# Designing a minibinder for a DUF1905 protein

The target is a DUF1905 domain-containing protein from Bacteroidota.

Target sequence: MATKAIEFSAVIQKNGELNAAFIEFPFSAEELFGKKGQIKIRAVLDTAVEYRGSLVKMRSDCHILGLPQEIRKQLGKTFGDEVIVSLIEDKEERTVNIAEDIAKVFNENPEAKKLFEKMSYTHKKEYIRWIEEAKKPETRESRKSKMINMILDGKKGK

Starting binder: QKPITEEELYHDALLVLTEFKAELVMDAIDIIAKNMKYIVKNKKKKAIFEEFMEEFEGYYEDIEEHMPEKDAEKVKKKYDKLEKLYEELQ

A model of the two together, with the target as the first chain:
């Protein structure tokens, strides 16, 4: 099914005494996206400024979208200003490139492979980067074996 | 030193993440760490902190996107130590 952009306007709000800025999402994110927690999104603000972020609920009454200072500078806007929003859910799965020798070790260890595949992009990237940073082949082999054991032991990254 | 309130924990732990400034996030983590013994003993504060952990782990992808890499790594390291402290005090 084609993704339809969700369009609305919102006022840039200040988070208490902090200079942190956010806007409220004026719809039920649970009804629209089927999710209660964080929703990854891509937005175009004022028809021109692209922003990739997340709708978060935390303990607020509705989901909010944080607007970093860099984005506010690009908009030329600040607290109290209205912004026009067009957003879609960002369903792009981030993938980590897995070298063939590492993939072989996972294929030989199916339980660890399953656990690894369920990890977040960030956790996967930490393991792979750690292995790829090895300068000597012996260190690389050691890190591959250690990774498997760490994954089976419930550790999420290096 | 006085125990952190629910409002202070909510404000310092949850809302500061939206600004993507490493010093603010790390200062908030430090405040939470100093108060962890009180947090784990109070059902409401514990629930707020567990919500923070869940939100941080999902939000870290945005932190990596919008914060310089070295700063994001410092934030992650400090968060990991905080999570370990929580696990140790339970």
């Amino acid at each position: 099914m084609a993704t339809k952009a969700i369009e609305f306007s919102a006022v840039i709000q200040k988070n208490g005494e902090l200079n942190a800025a956010f806007i409220e999402f004026p719809f039920s994110a649970e009804e629209l996206f089927g999710k209660k927690g964080q929703i990854k999104i891509r937005a175009v603000l004022d028809t021109a400024v692209e922003y990739r972020g997340s709708l978060v609920k935390m303990r607020s009454d509705c989901h909010i979208l944080g607007l970093p200072q860099e984005i506010r500078k690009q908009l030329g806007k600040t607290f109290g200003d209205e912004v026009i929003v067009s957003l879609i859910e960002d369903k792009e799965e981030r993938t980590v490139n897995i070298a063939e020798d590492i993939a072989k070790v996972f294929n030989e260890n199916p339980e660890a492979k399953k656990l690894f595949e369920k990890m977040s992009y960030t956790h996967k990237k930490e393991y792979i980067r750690w292995i790829e940073e090895a300068k000597k082949p012996e260190t690389r082999e050691s890190r591959k074996s250690k990774m498997i054991n760490m994954i089976l032991d419930g550790k999420k990254g290096k | 030193q006085k125990p952190i309130t629910e409002e202070e924990l909510y404000h310092d732990a949850l809302l500061v993440l939206t600004e993507f400034k490493a010093e603010l996030v790390m200062d908030a983590i430090d405040i939470i760490a100093k108060n962890m013994k009180y947090i784990v003993k109070n059902k409401k504060k514990k629930a707020i902190f567990e919500e923070f952990m869940e939100e941080f782990e999902g939000y870290y992808e945005d932190i990596e996107e919008h914060m310089p890499e070295k700063d994001a790594e410092k934030v992650k390291k400090k968060y990991d130590k905080l999570e370990k402290l929580y696990e140790e005090l339970q």

All structures and binding effects here are computed, not measured.

## The middle of the binder's third helix

Trial 1. Binder Tyr59 rests against target Ser54 and Val56, and its backbone hydrogen-bonds to target Gln38. Does changing tyrosine 59 to tryptophan favour or disfavour binding?

Result: It is predicted to disfavour binding, so the starting design remains the running best. No reliable bound arrangement emerges; perhaps the larger ring does not fit.

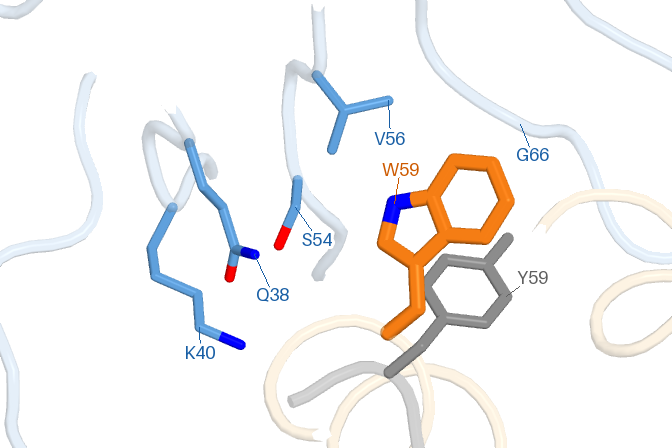
Tyrosine 59 (gray) to tryptophan (orange), with target Gln38, Ser54 and Val56 in blue. The close-ups each come from a single predicted structure, whose polar contacts are dashed; only those that persist from model to model count as bonds in the text.

Trial 2. What is the net effect of changing the same tyrosine 59 to methionine?

Result: Essentially none is predicted, and tyrosine stays. Methionine lies against target Gln38, while binder Glu61 loses its salt bridge to target Lys40. An aromatic ring seems dispensable here.

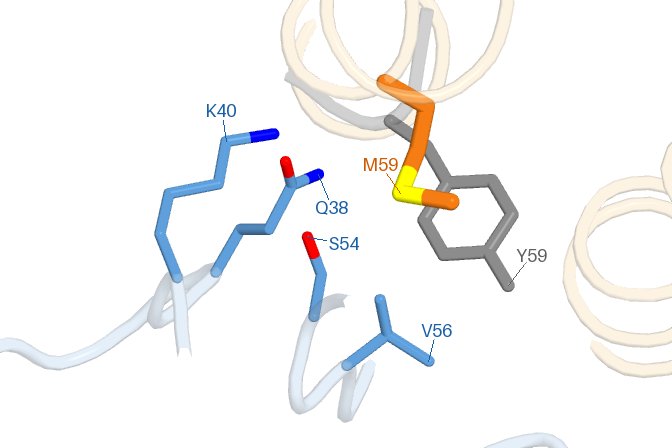
Tyrosine 59 to methionine, near target Gln38, Lys40, Ser54 and Val56.

Trial 3. Binder Glu57 forms a salt bridge with target Lys156. Is binding impaired by changing glutamate 57 to aspartate?

Result: Not at all; predicted binding improves, and this becomes the running best. Asp57 hydrogen-bonds to target Ser120 and nestles against Thr122 and His123. The shorter acid probably suits the start of this target helix, where negative charge is generally welcome.

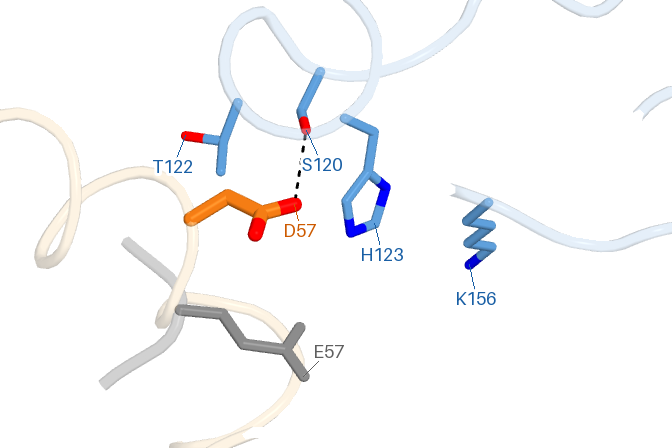
Glutamate 57 to aspartate, with target Ser120, Thr122, His123 and Lys156.

## The second and third helices

Trial 4. Binder Lys41 makes no lasting target contact, while Glu55 hydrogen-bonds to the backbone of target Gln38. What would you expect from changing lysine 41 to serine and glutamate 55 to leucine?

Result: Expect much weaker binding; the pair is dropped. The complex cannot be modelled reliably, and this trial alone cannot separate the changes.

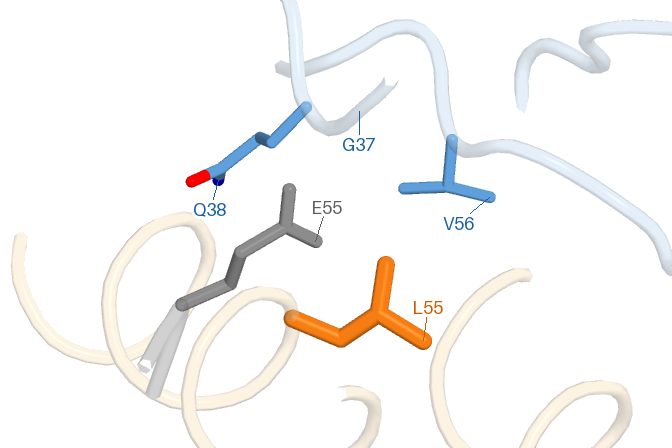
Glutamate 55 to leucine, overlaid on the earlier pose beside target Gly37, Gln38 and Val56.

Trial 5. How does changing only lysine 41 to serine compare with the running best?

Result: It is predicted to underperform badly, so lysine stays. Serine also makes no lasting target contact, leaving the loss unexplained. This change could by itself account for the previous result.

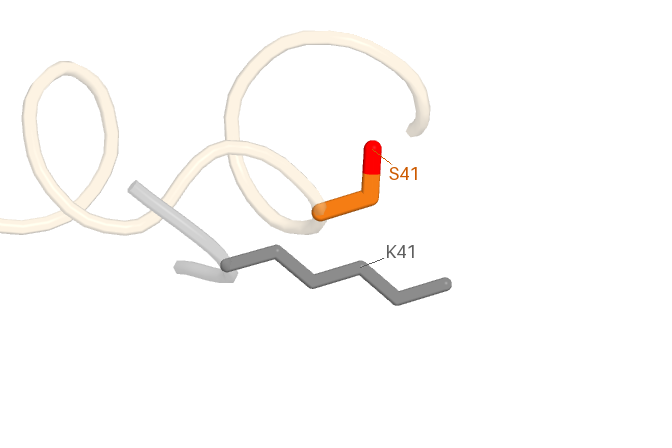
Lysine 41 to serine, with no target residue close enough to draw.

Trial 6. Binder Glu61 salt-bridges target Lys40, touches target Tyr121 and hydrogen-bonds through its backbone to target Arg94. Does changing glutamate 61 to aspartate favour binding or disfavour it?

Result: The prediction disfavours it, and glutamate stays. Asp61 still touches Tyr121 and gains a hydrogen bond to target Thr122, but loses Lys40 and Arg94. This site seems to need glutamate's reach.

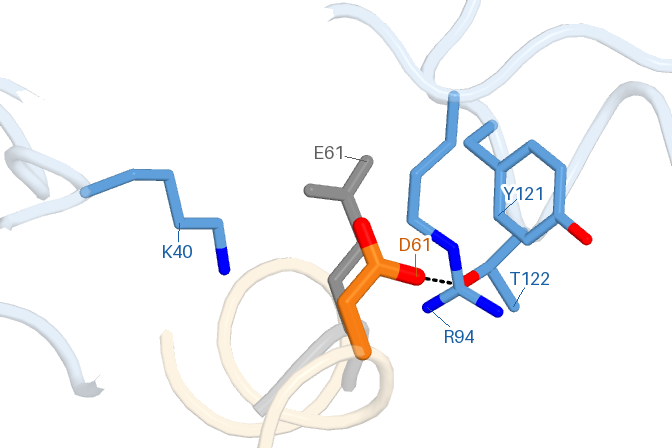
Glutamate 61 to aspartate, among target Lys40, Arg94, Tyr121 and Thr122.

## The first and third helices

Trial 7. Binder Asp12 only grazes target Asn15. Is changing aspartate 12 to proline favourable or unfavourable?

Result: Neither, in the prediction, and the change is left behind. Pro12 has no persistent target contact. The binder shifts its position, possibly because proline tends to distort helices.

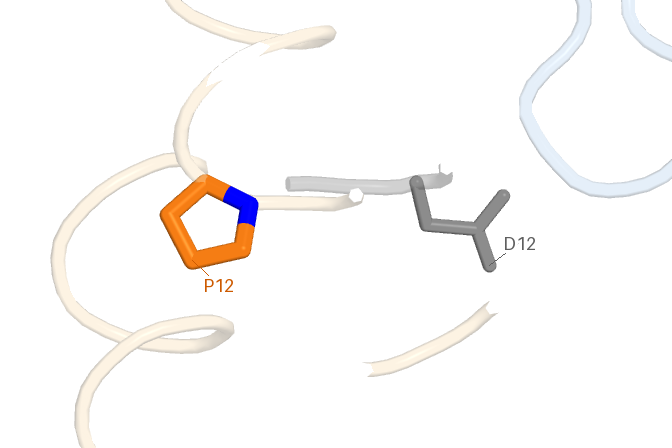
Aspartate 12 to proline, with the old binder overlaid on the new pose and no target residue nearby.

Trial 8. Binder Glu7 leans on target Arg59, and Glu55 bonds to the backbone of target Gln38. What is the net effect of changing glutamate 7 to lysine and glutamate 55 to alanine?

Result: A net loss in predicted binding, so neither is kept. Lys7 loses the contact with Arg59, and Ala55 merely brushes Gln38. Charge repulsion, the missing hydrogen bond or both could be responsible.

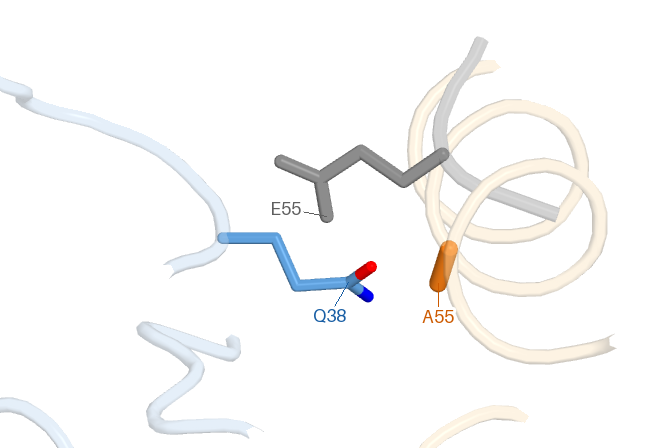
Glutamate 55 to alanine beside target Gln38, with the old binder overlaid on the new pose.

Trial 9. Binder Glu55 still bonds to target Gln38, while binder His66 touches target Tyr51 and hydrogen-bonds to the backbone of target Arg52. Is binding impaired by changing glutamate 55 to leucine and histidine 66 to asparagine?

Result: No, predicted binding is greatly enhanced, and both changes join Asp57 in the running best. Leu55 settles against target Gly37 and Met58, and Asn66 preserves the Arg52 bond. Elsewhere, binder His11 gains hydrogen bonding to target Asn15. Hydrophobic packing on methionine plausibly helps, but neither change is tested alone.

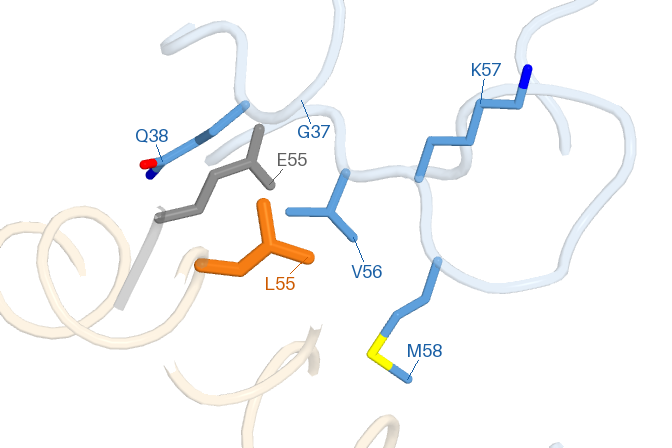
Glutamate 55 to leucine, near target Gly37, Gln38, Val56 and Met58.

Trial 10. Binder Glu61 retains its salt bridge to target Lys40 and its backbone bond to target Arg94. What would you expect from changing glutamate 61 to tryptophan?

Result: Expect weaker binding; glutamate stays. The ring lies against target Arg52, Arg94 and Tyr121 but, like aspartate, gives up those polar links. Packing apparently cannot replace them.

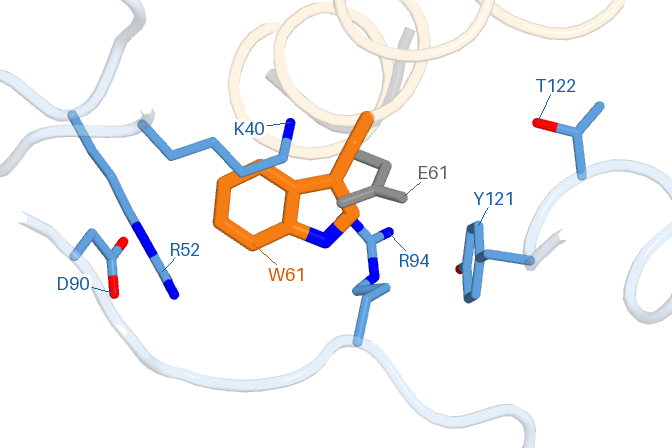
Glutamate 61 to tryptophan, among target Lys40, Arg52, Arg94 and Tyr121.

## The rim of the interface

Trial 11. Binder Asp12 now grazes target Leu18, and binder Glu73 has no regular target partner. How does changing aspartate 12 to leucine and glutamate 73 to lysine compare with the running best?

Result: It roughly matches in predicted binding and is not adopted. Leu12 also just grazes Leu18. Lys73 salt-bridges target Glu133 but approaches target Arg129, so attraction and repulsion may cancel.

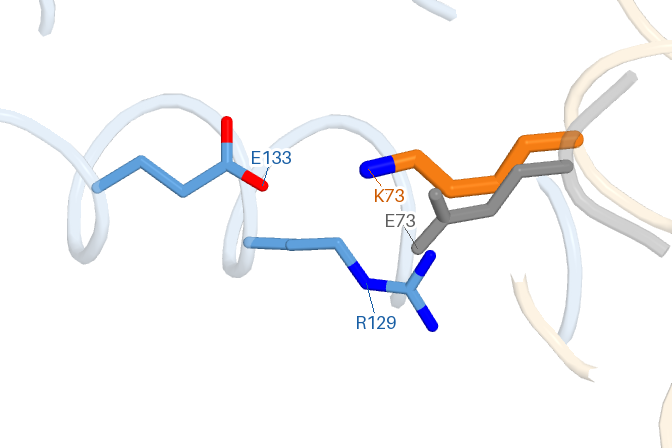
Glutamate 73 to lysine, with target Arg129 and Glu133.

Trial 12. Binder Asp12 skims target Leu18, and binder Lys37 has no firm target contact. Does changing aspartate 12 to leucine and lysine 37 to proline favour binding or disfavour it?

Result: Neither, the prediction suggests, and the running best stands. Contacts are essentially unchanged, probably because both positions are peripheral.

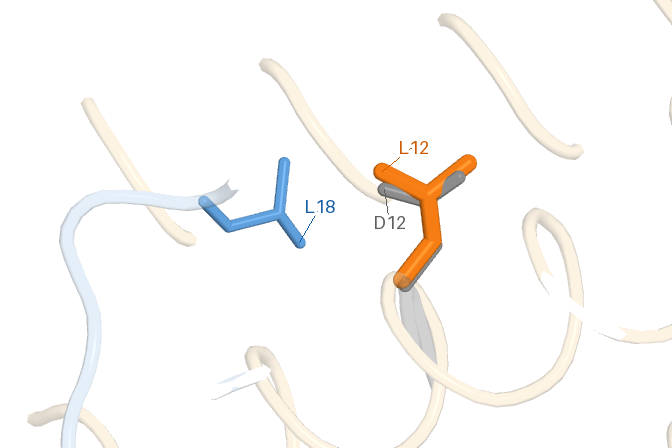
Aspartate 12 to leucine, beside target Leu18.

## Facing the target's loops and strands

Trial 13. Binder Glu7 brushes target Arg59, while binder His11 hydrogen-bonds to target Asn15 and touches target Gly16. Does changing glutamate 7 to lysine and histidine 11 to asparagine help or hinder binding?

Result: It is predicted to hinder binding, and both are dropped. Asn11 keeps its backbone bond and packing with Asn15 but loses the side-chain bond and the Gly16 contact. Lys7 again finds no partner, perhaps repelled by Arg59. Either change could be costly.

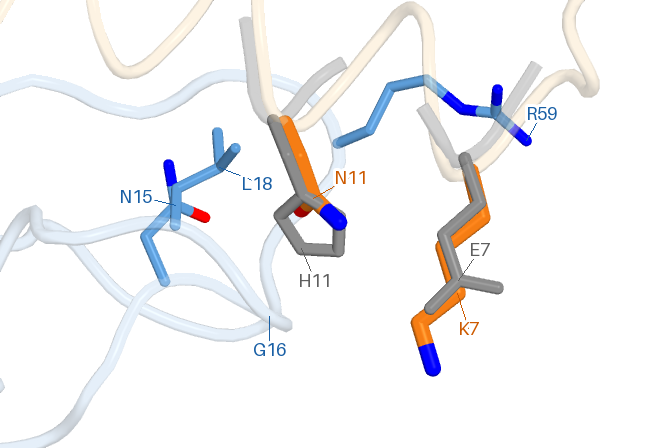
Histidine 11 to asparagine and glutamate 7 to lysine, with target Asn15, Gly16, Leu18 and Arg59.

Trial 14. Binder Tyr10 rests on target Met58 and Arg59, and binder Tyr60 scarcely reaches target Thr122. What is the net effect of changing tyrosine 10 to methionine and tyrosine 60 to phenylalanine?

Result: A large predicted loss, so both tyrosines stay. Met10 keeps the same partners and Phe60 sits against Thr122, so the local contacts offer little explanation. Binder Asp57 does lose its hydrogen bond to target Ser120, which may contribute.

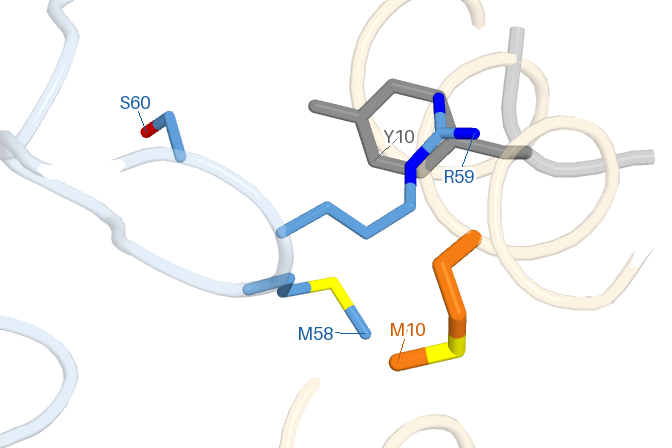
Tyrosine 10 to methionine, by target Met58, Arg59 and Ser60.

Trial 15. Binder Leu55 contacts target Gly37 and Met58. Binder Asp62 salt-bridges target Lys40, touches target Gly53 and hydrogen-bonds to target Ser54's backbone and side chain. Is binding impaired by changing leucine 55 to valine and aspartate 62 to glutamine?

Result: Yes, predicted binding is severely impaired, and neither is kept. Val55 packs against target Val56 and Met58, but Gln62 only skims aspartate's former partners. Losing that polar network is the likelier cause, although valine may contribute.

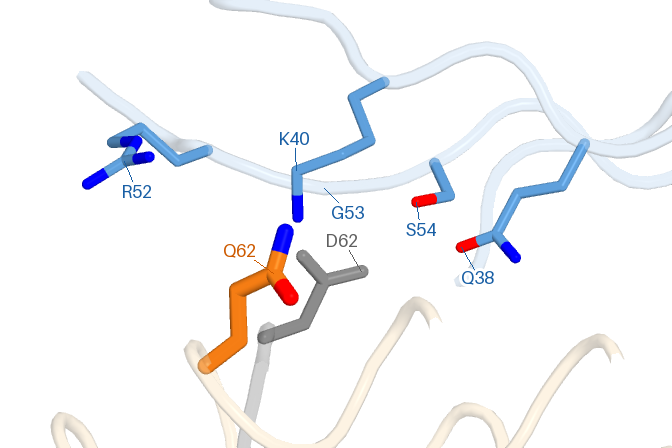
Aspartate 62 to glutamine, near target Lys40, Arg52, Gly53 and Ser54.

## The interface as a whole

The overall best design comes from trial 9 and is predicted to bind far better than the start. It carries glutamate 55 to leucine, glutamate 57 to aspartate and histidine 66 to asparagine.

Final binder: QKPITEEELYHDALLVLTEFKAELVMDAIDIIAKNMKYIVKNKKKKAIFEEFMELFDGYYEDIEENMPEKDAEKVKKKYDKLEKLYEELQ

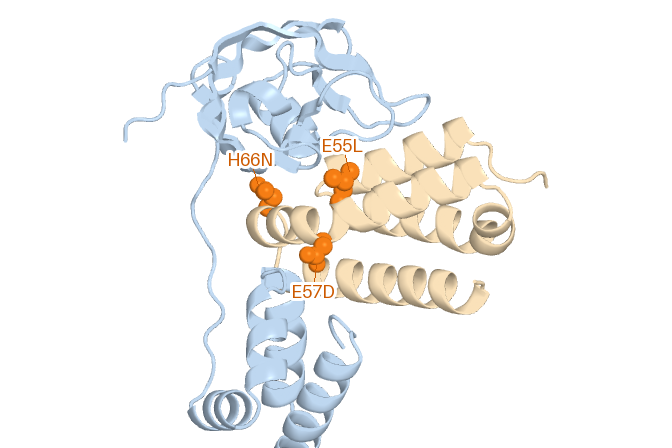
The final complex, with the target pale blue, the binder pale orange and the changed side chains as orange spheres.

The predictions favour acids of particular lengths along the binder's third helix: aspartate at 57 for target Ser120 and His123, glutamate at 61 for target Lys40 and Arg94, and probably aspartate at 62 for target Lys40 and Ser54. They also favour, as a pair, hydrophobic Leu55 against target Met58 and polar Asn66 at the backbone of target Arg52.

On the binder's first helix, they support keeping aromatic Tyr10 by target Met58 and Arg59, and hydrogen-bonding His11 by target Asn15, though this evidence comes from paired changes. Binder positions 12, 37 and 73 appear tolerant.

The predictions argue against tryptophan at binder position 59 or 61, aspartate at 61, replacing Tyr10 and Tyr60 together, and possibly positive charge at 7. They also weigh heavily against serine at 41, even though that position makes no lasting contact with the target.